Scientist: The target is the bacterial protein KikA, with this sequence: MKKLLIPLIAAGSLLYLPASHAEDPCKVIMCMAGKLTGDSGGSECNSAEAAFFNIVKKNKHGFLPNHTKDARKAFLNECPDNGEGGSNQSMISQIISKYGKVRL

The starting minibinder is: QESFWEIAFKIVKEAVDDDASEKDAKKLYNKLVKKMKKSGNKKKVEFMEMFFKIFIQYYKRELKKKEKKKQ

Folding the sequences together gives this model.
Amino acid sequence: MKKLLIPLIAAGSLLYLPASHAEDPCKVIMCMAGKLTGDSGGSECNSAEAAFFNIVKKNKHGFLPNHTKDARKAFLNECPDNGEGGSNQSMISQIISKYGKVRL
Amino acid sequence: QESFWEIAFKIVKEAVDDDASEKDAKKLYNKLVKKMKKSGNKKKVEFMEMFFKIFIQYYKRELKKKEKKKQ
Repeated sequence: MKKLLIPLIAAGSLLYLPASHAEDPCKVIMCMAGKLTGDSGGSECNSAEAAFFNIVKKNKHGFLPNHTKDARKAFLNECPDNGEGGSNQSMISQIISKYGKVRL
Repeated sequence: QESFWEIAFKIVKEAVDDDASEKDAKKLYNKLVKKMKKSGNKKKVEFMEMFFKIFIQYYKRELKKKEKKKQ
């Protein structure tokens, strides 16, 4: 009786956590800031940079640069900010200014 | 030759493995900044000084991950 057709149930339980590829937003900020200064972070930063650029917003009319920028900024803001002093915000703003609307 | 960020991430890993205090992690980062002043790009050093708070937040998050898995 409870044996419903549940072909995709195993995948649905992942709603609790992001995909296993989720990168720490603090690491992404550090790696993207290095990119601003021309410092390759080596293999440690390859996946972090990919995580940033893989955030893309689109609709049926195509790529949405402003939505993409906002989504990328929201992701970087997930790094806990010490709040006062604004060091995270200055860095995030510089990253977003250069890379927030860039589609690879 | 390793980049600054490669060295910084290794410092975090070593500090987390040693259960270093936040104060000790700050000291290790400052040592890295001083070392890079002698051999690195001056603009990178200025960025590193701006990153201090983000580096500490990253260290705290990695330490918390270790505590959750140390069962």

Every structure and change in binding discussed here is a computational prediction rather than an observation.

What does I54P do in the binder's third helix?

Colleague: It makes no real difference to predicted binding, so the starting design remains the parent. Ile54 lies against KikA's Cys26, Ile29, Met30, Asn88 and Met91, while proline reaches only Ile29 and Met30. Binder Lys53 gains a salt bridge to target Asp81, which may offset the loss.

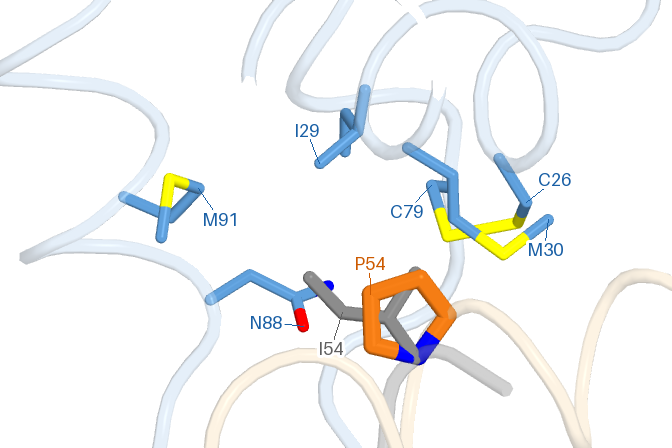
I54P near KikA's Cys26, Ile29, Met30 and Met91, with the old side chain gray, the new one orange and target residues blue. Here and below, any dashes link polar atoms that lie close in one sampled model; the text goes by what most predictions agree on, which may be fewer bonds.

Scientist: What about E6D, in the first helix?

Colleague: That variant is a poorer predicted binder and is dropped. Glu6 rests on KikA's loop residues Gly41 and Gly42. Aspartate keeps the charge with less reach, but the variant's placement is too uncertain to show whether that is the cause.

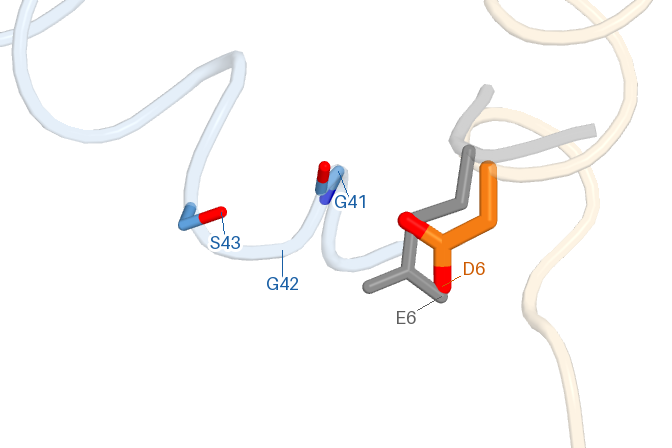
E6D beside KikA's Gly41, Gly42 and Ser43.

Scientist: And F9E, a turn further along?

Colleague: It comes out behind in the prediction, so Phe9 stays. The ring covers KikA's Lys27, Met30, Cys31, Glu44 and Cys45. No reliable pose emerges for the variant, but a carboxylate would plausibly be unwelcome against sulfur-containing side chains and beside the target's acidic Glu44.

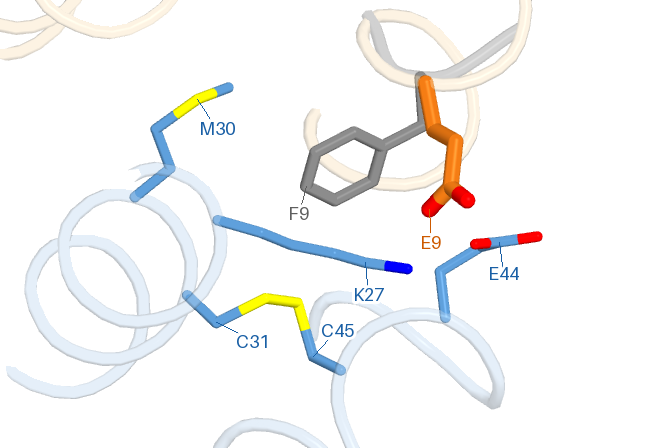
F9E, overlaid on the parent's pose, with KikA's Lys27, Met30, Cys31, Glu44 and Cys45.

Scientist: How does W5L fare in the same helix?

Colleague: It is a far better predicted binder and becomes the parent. Trp5 touches KikA's Met30, Gly34, Asp39 and Gly41, and hydrogen-bonds to the Met30 backbone. Leucine gives up that bond but sits against Met30, Ser40 and Gly41, with its own backbone hydrogen-bonding to Asp39. Binder Phe4 now meets Asp39 too. The smaller hydrophobic side chain probably lets the helix settle more comfortably against this target loop.

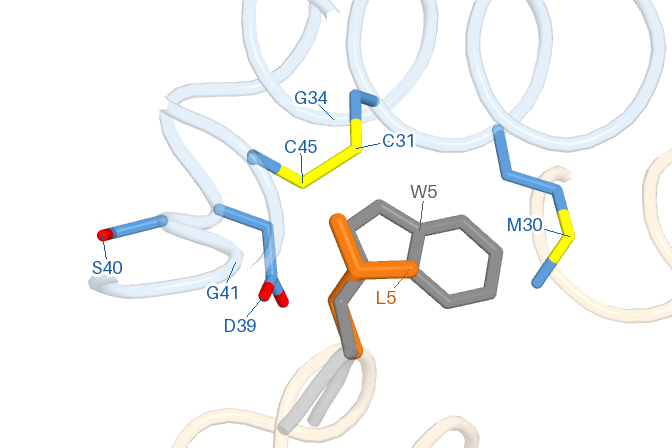
W5L among KikA's Met30, Gly34, Asp39, Ser40 and Gly41.

Scientist: Back on the third helix, what comes of F47I?

Colleague: The prediction is about level, and the parent stands. Phe47 spans KikA's Ala33, Thr37 and Met91, whereas isoleucine keeps only Thr37. Binder Phe51 picks up Met91 and Phe55 reaches Met30, so neighbours may cover for the missing ring.

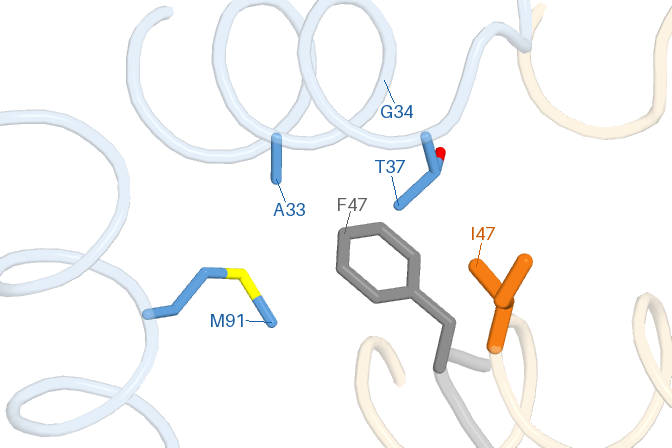
F47I near KikA's Ala33, Thr37 and Met91.

Scientist: What happens with F4Y and Y58L together?

Colleague: The pair falls behind in the prediction and isn't kept. In the first helix, Tyr4 only grazes target Asp39, where phenylalanine makes firmer contact. In the third, Tyr58 lies across KikA's Asp24, Cys26, Lys27 and Met30, and leucine loses Cys26 and Met30. Losing that broad aromatic cover could matter, but either mutation may be responsible.

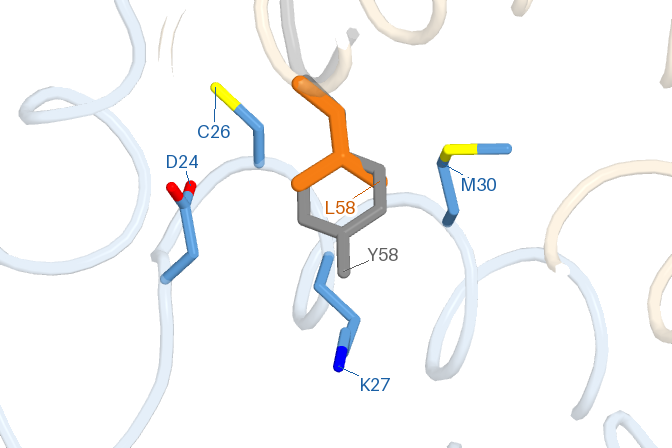
Y58L beside KikA's Asp24, Cys26, Lys27 and Met30.

Scientist: And M50L with K53N, both in the third helix?

Colleague: This variant comes out ahead in the prediction and takes over as parent. Lys53 only brushes the target's Asn82 to Ser87 stretch, whereas the shorter asparagine hydrogen-bonds to Asn88. Leu50 has less contact with target Met91 than methionine does. The new hydrogen bond is a plausible explanation, though the mutations aren't tested separately.

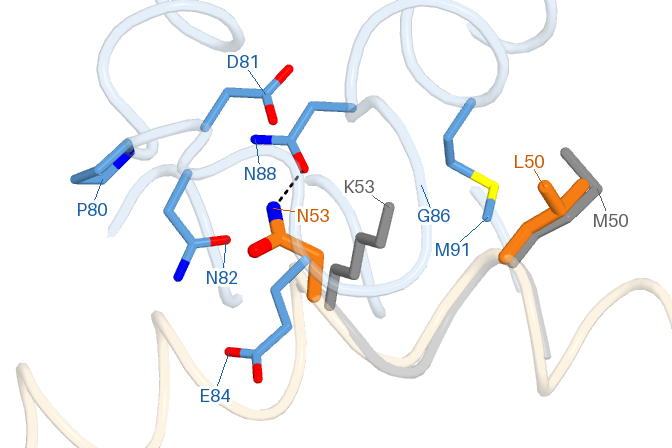
K53N and M50L near KikA's Asn82, Glu84, Asn88 and Met91.

Scientist: What do S3T and F51L do?

Colleague: They give a better predicted binder, which is the new parent. In the loop before the first helix, Thr3 keeps serine's hydrogen bond to the backbone of KikA's Ser40 and adds contact with Asp39. In the third helix, Leu51 meets the same target residues as phenylalanine: Met30, Ala33 and Met91. Binder Asn53 also gains a hydrogen bond to the backbone of target Pro80. The fit may be snugger, but neither mutation can claim the credit alone.

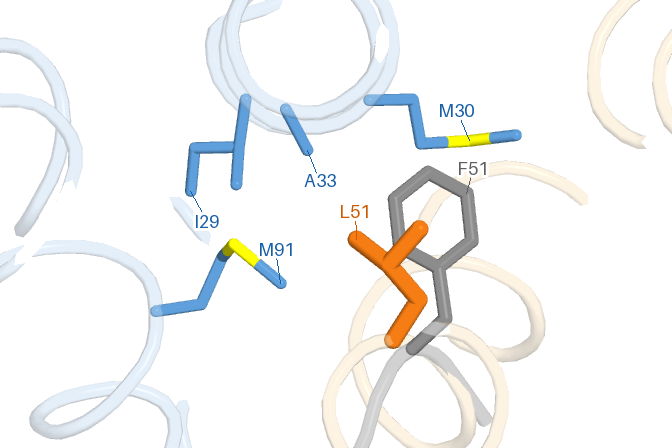
F51L against KikA's Ile29, Met30, Ala33 and Met91.

Scientist: Suppose this parent gets E2P and I54P?

Colleague: Predicted binding hardly moves, and neither is retained. Loop position 2 makes no lasting contact with either side chain. Pro54 keeps KikA's Ile29 and Asn88 but loses Cys26 and Met91, while binder Gln57 reaches Cys26 and Phe55 reaches Met30. Proline usually strains a helix, so neighbours may again be compensating.

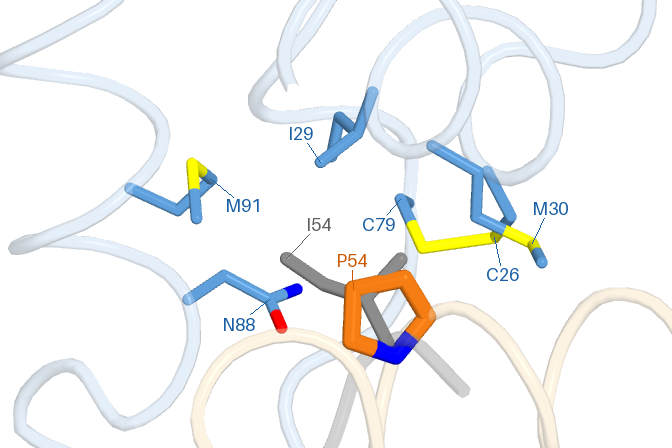
I54P with KikA's Cys26, Ile29, Asn88 and Met91.

Scientist: What about L51K?

Colleague: It is a far poorer predicted binder, so Leu51 stays. Lysine keeps only target Ala33, losing Met30 and Met91, and binder Lys44 loses its salt bridge to target Asp39. Putting a charge into this hydrophobic patch probably strips it of water without providing a partner, a cost neither leucine nor phenylalanine pays.

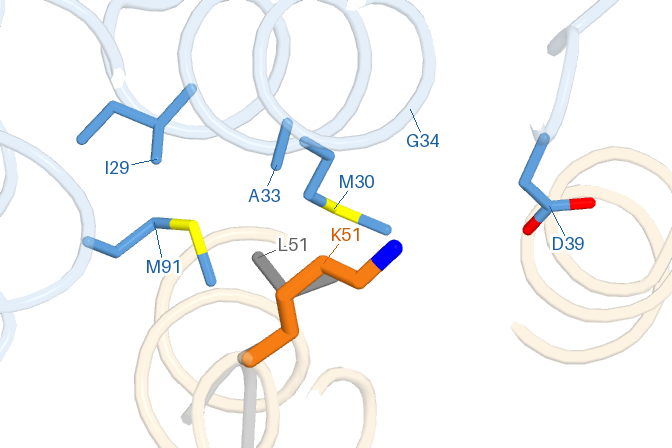
L51K among KikA's Ile29, Met30, Ala33 and Met91.

Scientist: How do F9L and K44L turn out?

Colleague: They finish roughly even with the parent in the prediction, so it is unchanged. Leu9 holds KikA's Met30 and Glu44 but lets go of Lys27, Cys31 and Cys45. In the third helix, Leu44 still touches target Asp39 without lysine's salt bridge, and binder Leu5 regains its backbone bond there. Given F9E, position 9 may need hydrophobic character more than a ring.

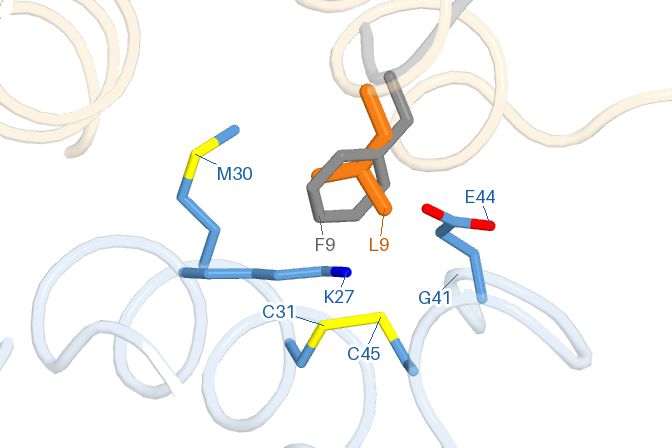
F9L beside KikA's Lys27, Met30, Cys31, Glu44 and Cys45.

Scientist: And F47I combined with L50M?

Colleague: There is no clear predicted gain or loss, and the parent stays. Ile47 keeps KikA's Thr37 and Met91 but loses Leu36. Met50 extends beyond leucine's Met91 contact to target Ser90 and Gln94, and forms a backbone hydrogen bond with Ser87. Both positions seem to accept different hydrophobic shapes.

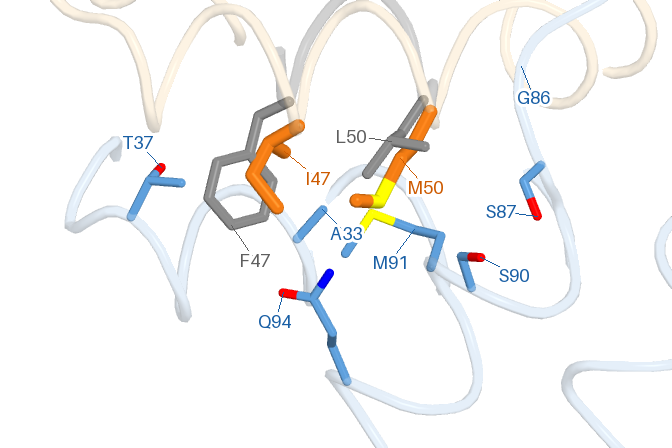
F47I and L50M near KikA's Thr37, Ser87, Ser90, Met91 and Gln94.

Scientist: Does K70Q change anything?

Colleague: The prediction is essentially the same, so Lys70 remains. It sits at the far end of the third helix, where neither side chain has a stable contact with KikA.

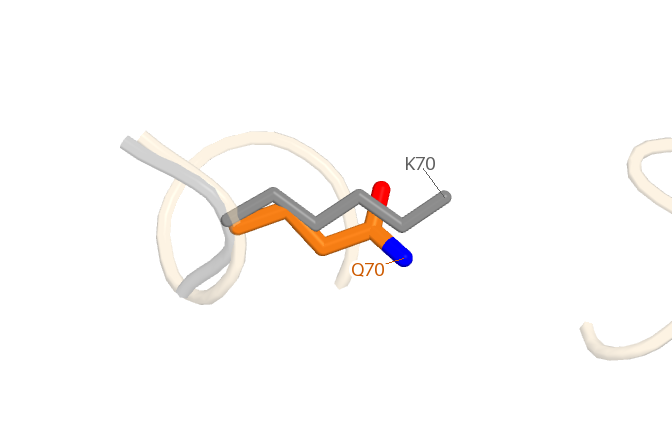
K70Q, with no target residue near enough to draw.

Scientist: What about F52Y with Y58D?

Colleague: That combination is a poorer predicted binder and is set aside. Tyr52 lies more fully against KikA's Glu84 and Gly85 than phenylalanine does. Asp58 still touches target Lys27 and Met30, but replaces tyrosine's contact with Asp24 by a nearby negative charge. Repulsion is a reasonable suspect. Both variants lacking Tyr58 fall behind, although each carries a second mutation.

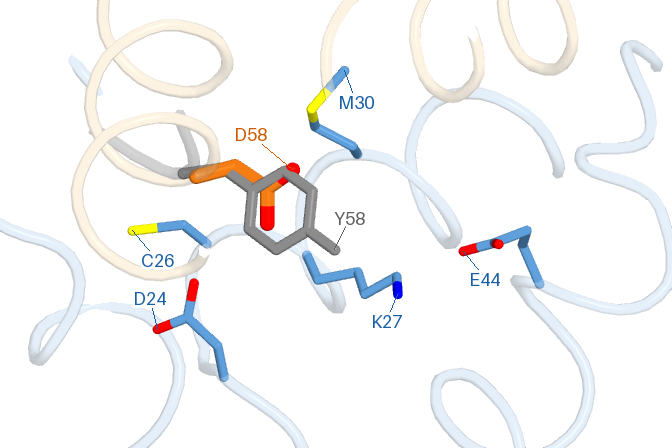
Y58D near KikA's Asp24, Cys26, Lys27 and Met30.

Scientist: And E6R with E49Q?

Colleague: Those leave predicted binding about where it is, and neither is carried forward. Arg6 rests on KikA's Gly41 as glutamate does, and position 49 in the third helix only skims Gly85 either way. Since reversing the charge is tolerated here while aspartate is not, length may matter more than charge at position 6.

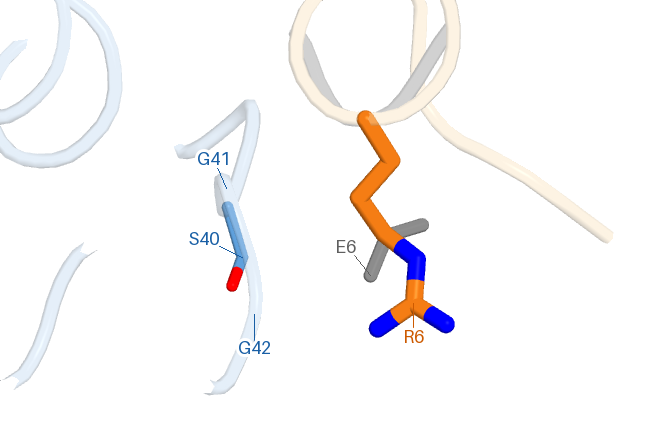
E6R beside KikA's Ser40, Gly41 and Gly42.

Scientist: What do K44W and N53K do?

Colleague: Together they come out behind in the prediction, so the parent holds. Trp44 touches KikA's Thr37 and Asp39 but cannot form lysine's salt bridge. Lys53 trades asparagine's hydrogen bonds to target Pro80 and Asn88 for contact with Ser87. The variant with Leu44 loses the same bridge without falling behind, which points toward those hydrogen bonds or tryptophan's bulk, without separating them.

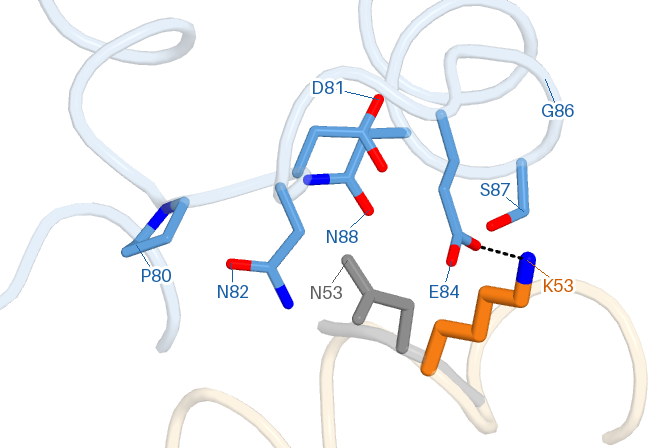
N53K near KikA's Pro80, Ser87 and Asn88.

Scientist: Which design is best overall?

Colleague: The one carrying S3T, W5L, M50L, F51L and K53N. It is a far better predicted binder than the start, with a confidently modelled interface.

Its sequence is: QETFLEIAFKIVKEAVDDDASEKDAKKLYNKLVKKMKKSGNKKKVEFMELLFNIFIQYYKRELKKKEKKKQ

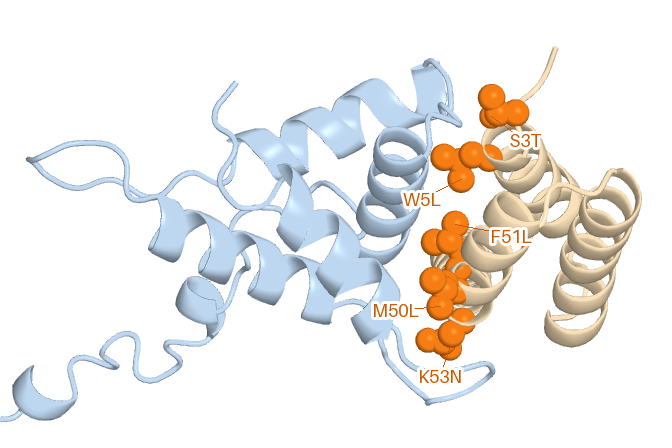
The final complex, with KikA pale blue, the binder pale orange and side chains that differ from the start as orange spheres.

Scientist: So what does KikA want from a binder?

Colleague: The predictions favor hydrophobic cover of its Met30 and Met91 from the binder's first and third helices. Binder position 5 does much better with leucine than tryptophan, and positions 9 and 51 suit leucine or phenylalanine. Positions 47, 50 and 54 extend that cover and tolerate some reshaping.

Around the edge, the favored design uses Thr3 to hydrogen-bond to the target's Ser40 backbone, a long side chain at 6 against Gly41, Asn53 to bond with Pro80 and Asn88, and Tyr58 across Asp24, Lys27 and Met30. The evidence for Thr3, Asn53 and Tyr58 comes from paired mutations. Binder Lys44 and Arg61 form salt bridges with target Asp39 and Asp24, though the first appears dispensable and the second is untested.

The predictions argue against lysine at 51 above all, then glutamate at 9 and aspartate at 6, and more tentatively against replacing Tyr58 or Asn53.